The target was the DUF1127 domain-containing protein from Roseobacteraceae.

Target sequence: MAYVSETPRVAGGFTPAWFSAMVEAYRIVRIRREAYRRTFNELSAMNDKELADIGLSSLMVRDIARQAAAMAA

Starting nanobody, numbered sequentially along the chain: QVQLVESGGGLVQPGGSLRLSCAASGFTISDYIMTWVRQAPGKGPEWIAVIFDGGTVLRTDSTKGRFTISRDNAKNTLYLQMTSLKPEDTALYYCAKIGGSDESTRPLYRGPGTQVTVSS

All structures and binding effects described here were predicted by computation, and none was measured.

Step 1 made the replacements F52L+L108G, in the nanobody's CDR2 and CDR3. The starting design had no reliable placement on the target, so neither old residue had known partners. The variant ranked lower and was dropped. It also lacked a dependable pose, leaving the loss unexplained.

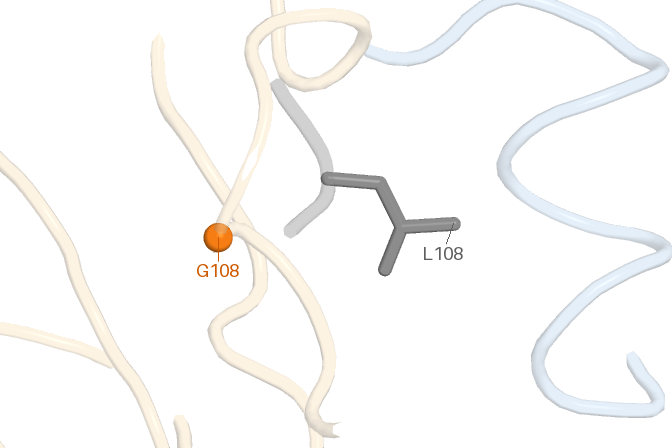
L108G, with the old binder laid onto the new pose and no target residue near enough to draw; close-ups show old side chains gray, new ones orange and target residues blue. Only one of the repeated predictions is pictured each time, with dashes for its possible hydrogen bonds; some don't hold up in repeat predictions, and the text doesn't count them.

Step 2 tried I98Y+P107M, at two CDR3 positions with no assignable contacts. The pair was predicted to be damaging. No trustworthy interface emerged to show why.

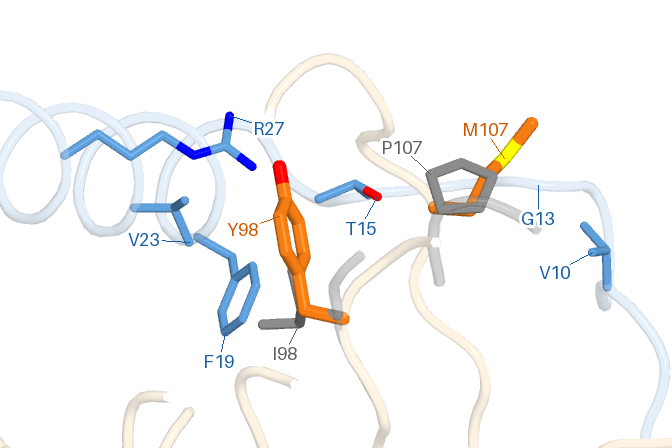
I98Y+P107M near target V10, G13, T15, F19, V23 and R27, with the old binder laid onto the new pose.

Step 3, D53W+I98L, exchanged a CDR2 acid for an aromatic ring and reshaped a CDR3 side chain, both without known partners. The replacements were predicted to be tolerated, ranking about level with the start, which remained the working design. Placement was still uncertain.

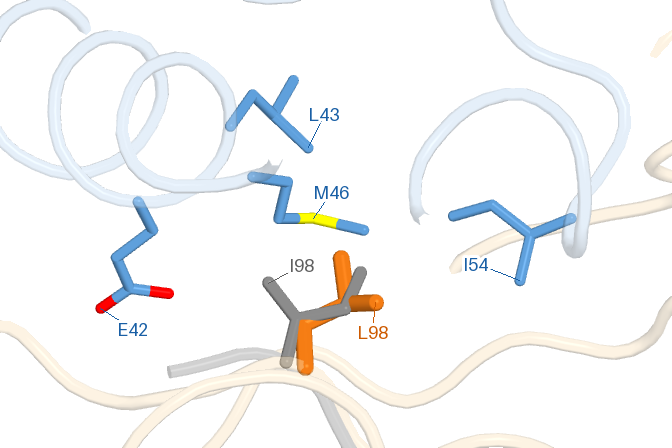
I98L with target E42, L43, M46 and I54.

Step 4 made CDR3 more polar with G99R+L108N, again with no earlier contacts to go by. By the model, this variant was less likely to bind. Its pose was too doubtful to suggest a cause.

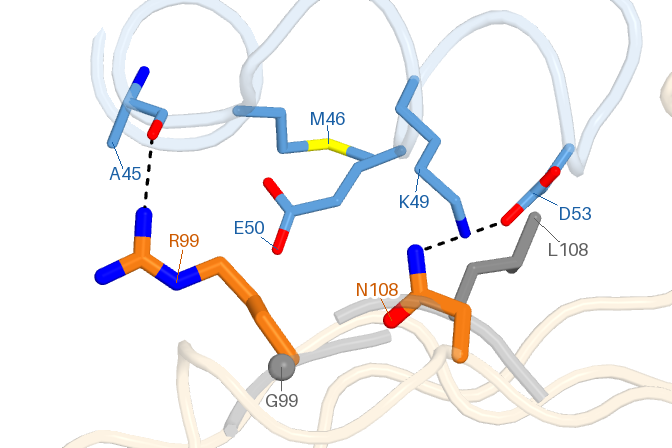
G99R+L108N near target A45, M46, K49, E50 and D53, with the old binder laid onto the new pose.

Step 5, F52K+L108G, removed the same two hydrophobic side chains as step 1, this time putting a charge in CDR2. It ranked lower, and the start was kept. Once more there were no reliable contacts to interpret.

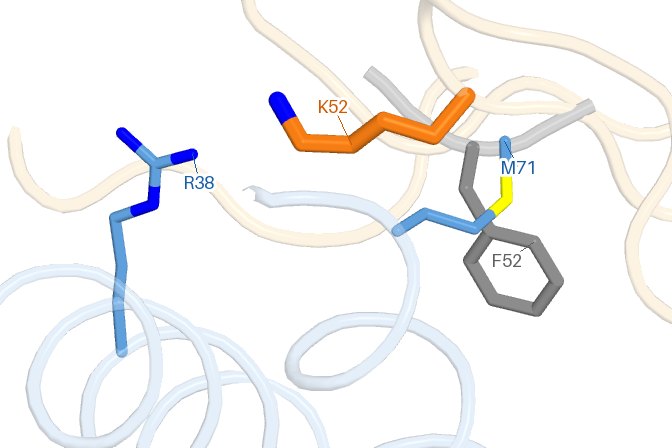
F52K near target R38 and M71, with the old binder laid onto the new pose.

Step 6 applied F52L+P107Y to the still unplaced CDR2 and CDR3. The pair was predicted to be advantageous and became the working design. The nanobody now had a defined pose: L52 lay against target A68, while Y107 hydrogen-bonded to target E42 and rested on E42, A45 and M46. A smaller residue at 52 may have fitted better, and losing proline may have freed CDR3, but the two effects were not separated.

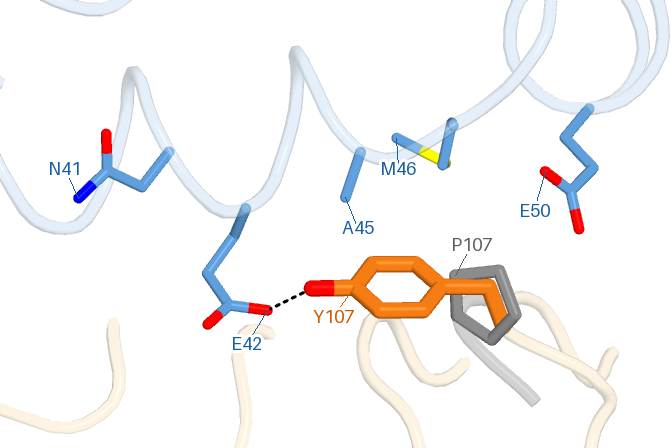
P107Y with target N41, E42, A45, M46 and E50.

Step 7 tested L58F+L108H. In CDR2, L58 had touched target Q67, A68 and M71, and in CDR3, L108 had touched target M46, E50 and I54. The variant ranked far lower and was set aside. The defined pose vanished, perhaps because phenylalanine crowded a helix or polar histidine suited the largely hydrophobic patch poorly.

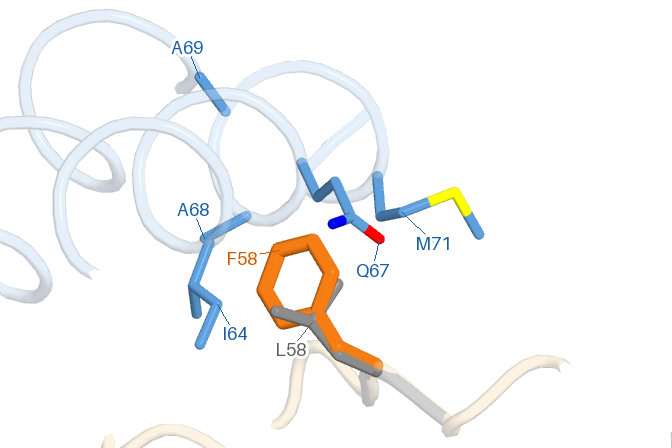
L58F laid onto the earlier pose, with target I64, Q67, A68, A69 and M71.

Step 8 introduced D53W+G54D in CDR2. Binder D53 had formed a salt bridge with target R38, while G54 had no steady partner. The model judged this variant more likely to bind, and both replacements were carried forward. W53 lay against target R38 and T39, whereas D54 made no lasting contact. Elsewhere, the binder's D31 backbone gained a hydrogen bond to target R38 and L58 reached target I64, while T56 left target A72 and I98 left target E42. The broad indole surface plausibly outweighed the lost salt bridge, though D54 could also have shaped the loop.

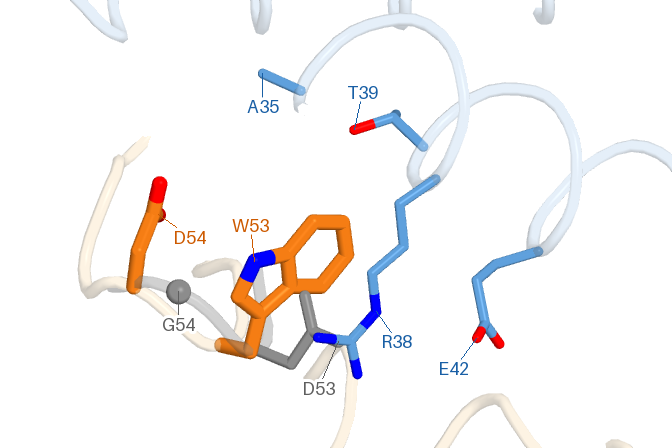
D53W+G54D with target A35, R38, T39 and E42.

Step 9 was I33V+L58Y. I33, in CDR1, had contacted target E42, and L58 had covered target I64, Q67, A68 and M71. The result ranked lower and was not kept. V33 touched target L43 instead, and Y58 shifted to target D63, I64 and Q67. Binder P45, V50 and L52 picked up target I54, I64 and T39, respectively, but the D31 hydrogen bond disappeared. Tyrosine may have been too bulky to sit over target A68.

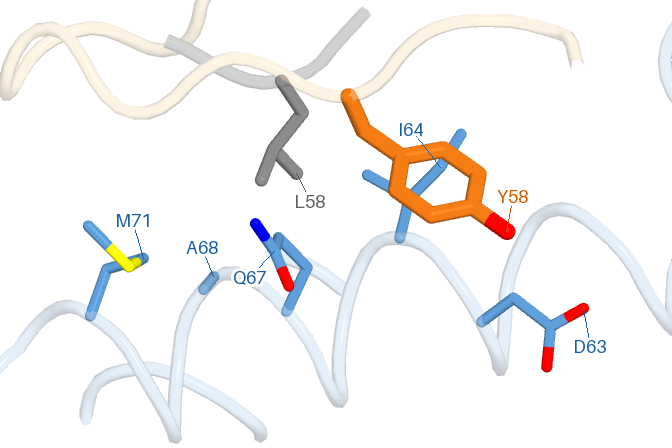
L58Y with target D63, I64, Q67, A68 and M71.

Step 10 redistributed bulk in CDR2 with L52F+W53G. L52 had only grazed target T39 and A68, while W53 had leaned on target R38 and T39. This was predicted to be severely damaging. No reliable pose survived, possibly through loss of the indole, crowding at 52, or both.

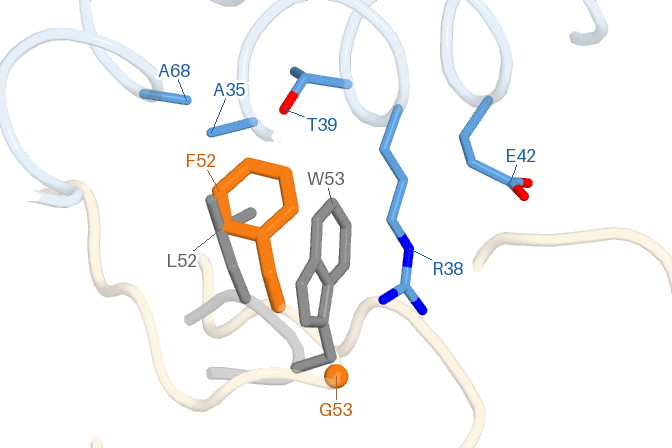
L52F+W53G with target A35, R38, T39, E42 and A68.

Step 11 made I33Y+Y107F. Both old residues had touched target E42, with Y107 also hydrogen-bonding to its backbone and contacting target A45 and M46. By the model, binding became much less likely. F107 retained target A45 and M46 but had no hydroxyl for the bond. Y33 contacted target T39 and E42 and hydrogen-bonded to T39, while binder W53 lost T39 and L58 lost target I64. The larger residue at 33 may have displaced its neighbours, at a cost that its new hydrogen bonding did not repay.

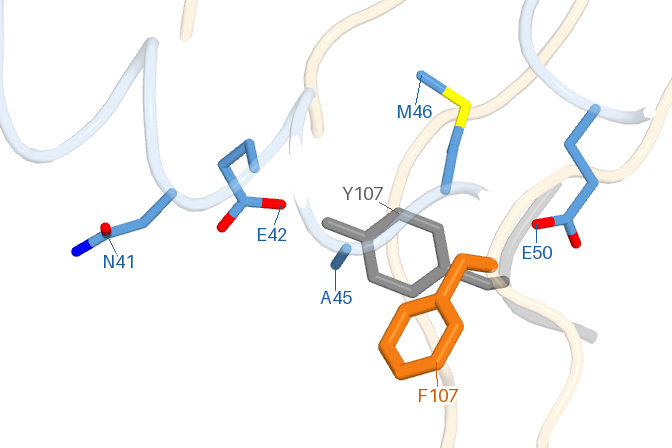
Y107F with target N41, E42, A45, M46 and E50.

Step 12, W53D+L108G, changed the tryptophan beside target R38 and T39 and the leucine against target M46, E50 and I54. It ranked far below the working design. The nanobody could no longer be placed with confidence, probably because both loops gave up hydrophobic surface at once.

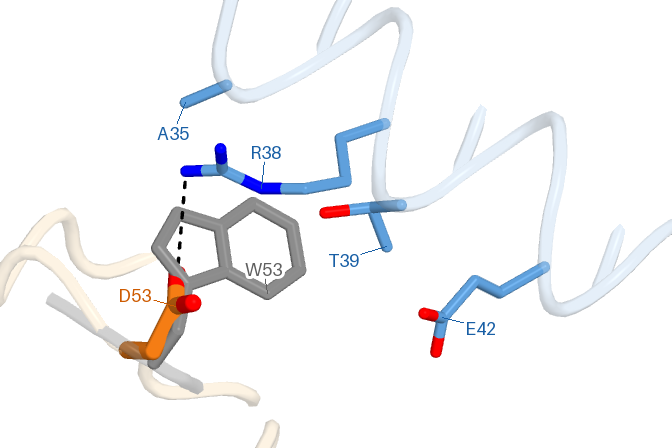
W53D with target A35, R38, T39 and E42.

Step 13 tried L52Y+W53Q, altering the light contact with target T39 and A68 and the firmer one with R38 and T39. The prediction was strongly damaging. The pose became uncertain, so crowding by tyrosine and poorer packing by glutamine remained conjectures.

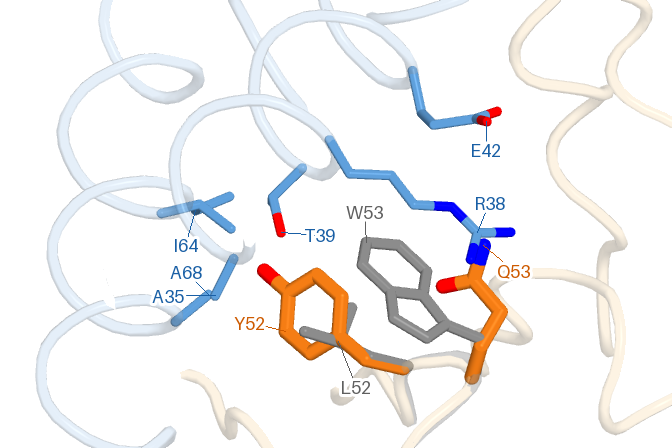
L52Y+W53Q laid onto the earlier pose, with target A35, R38, T39, E42, I64 and A68.

Step 14 introduced W53L+A96L. W53 had rested on target R38 and T39, and A96, at the base of CDR3, had just brushed target I54. The variant ranked much lower, leaving the step 8 design in place. It had no dependable pose. Leucine may have been too small to replace the indole, or too large for the space at 96.

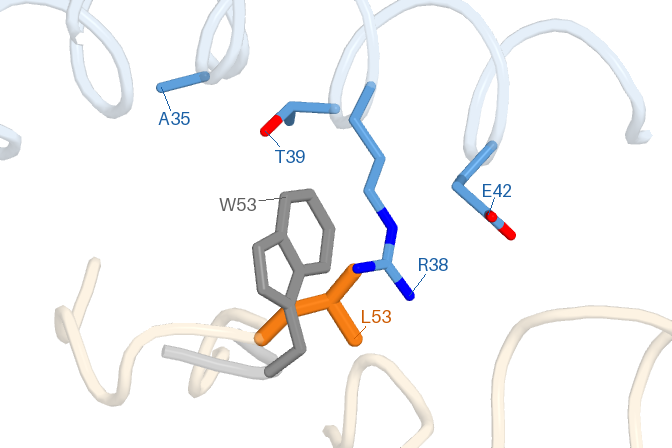
W53L laid onto the earlier pose, with target A35, R38, T39 and E42.

Step 15 tested L58V+Y107T. L58 had contacted target I64, Q67, A68 and M71, and Y107 had lain on target E42, A45 and M46, bonding to the E42 backbone. The pair ranked higher and entered the working design. V58 kept all its predecessor's partners except M71, while T107 touched target A45 and hydrogen-bonded to target E50. Binder I33 gained target L43, and framework P45 and W47 gained target I54 and I64, respectively, although the D31 hydrogen bond was lost. The smaller side chains may have let the framework settle closer.

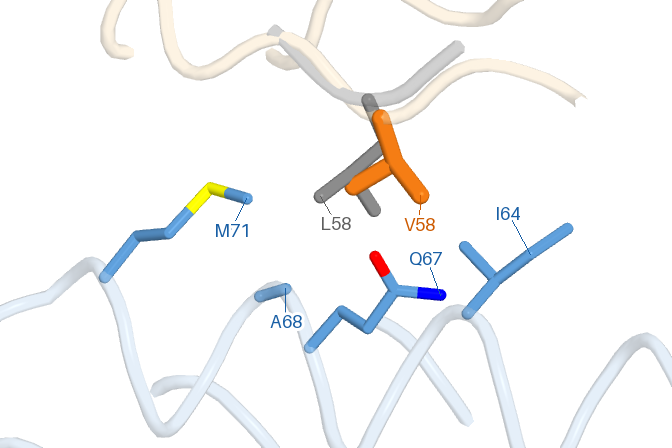
L58V with target I64, Q67, A68 and M71.

Step 16 made L52F+I98W. L52 had sat against target T39, and I98 among target L43, M46 and I54. The model rated this variant far less likely to bind, and it was discarded. Its placement was unreliable, suggesting that one or both rings overfilled spaces suited to aliphatic side chains.

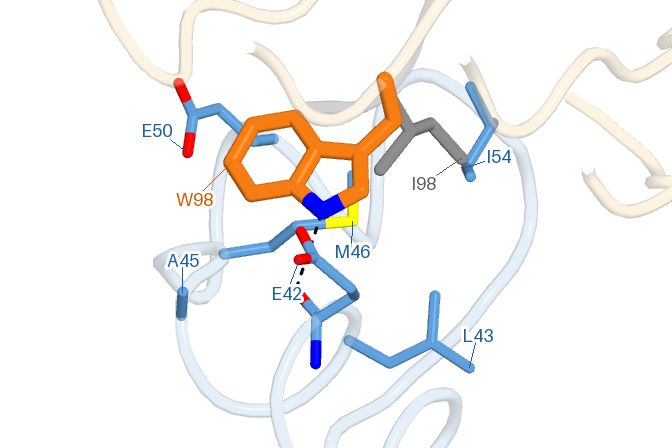
I98W with target E42, L43, A45, M46, E50 and I54.

The best design overall came from step 15 and carried F52L+D53W+G54D+L58V+P107T. It ranked far higher than the start and had a confidently predicted interface.

Final sequence: QVQLVESGGGLVQPGGSLRLSCAASGFTISDYIMTWVRQAPGKGPEWIAVILWDGTVVRTDSTKGRFTISRDNAKNTLYLQMTSLKPEDTALYYCAKIGGSDESTRTLYRGPGTQVTVSS

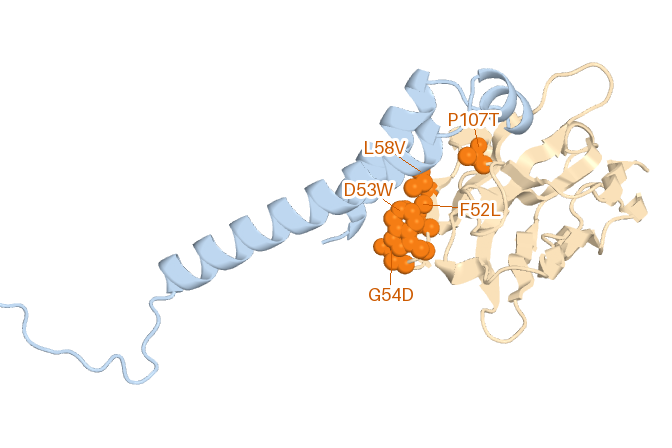
The whole final complex, with the target pale blue, the binder pale orange and side chains differing from the start as orange spheres.

The predictions favored a mostly hydrophobic binder surface against this target's helices. Aliphatic I98 and L108 covered the patch around target M46 and I54, with I33 and I98 on target L43. The framework shared the work: V37 and P45 met target I54, W47 lay across target G55, L56, M60 and I64, and Y94 hydrogen-bonded to the backbone of target D53.

Around that core, the favored designs had a broad aromatic at binder position 53 against target R38, T39 and E42, and leucine at 52 beside target T39. They had a compact aliphatic at 58 against target I64, Q67 and A68, with T56 on target M71, and a hydroxyl at 107 able to reach target E50 or the E42 backbone.

The predictions argued against aromatic rings at binder positions 33, 52, 58 and 98, and against giving up W53 or L108. Because the replacements came in pairs, each of these single-position preferences remained an inference.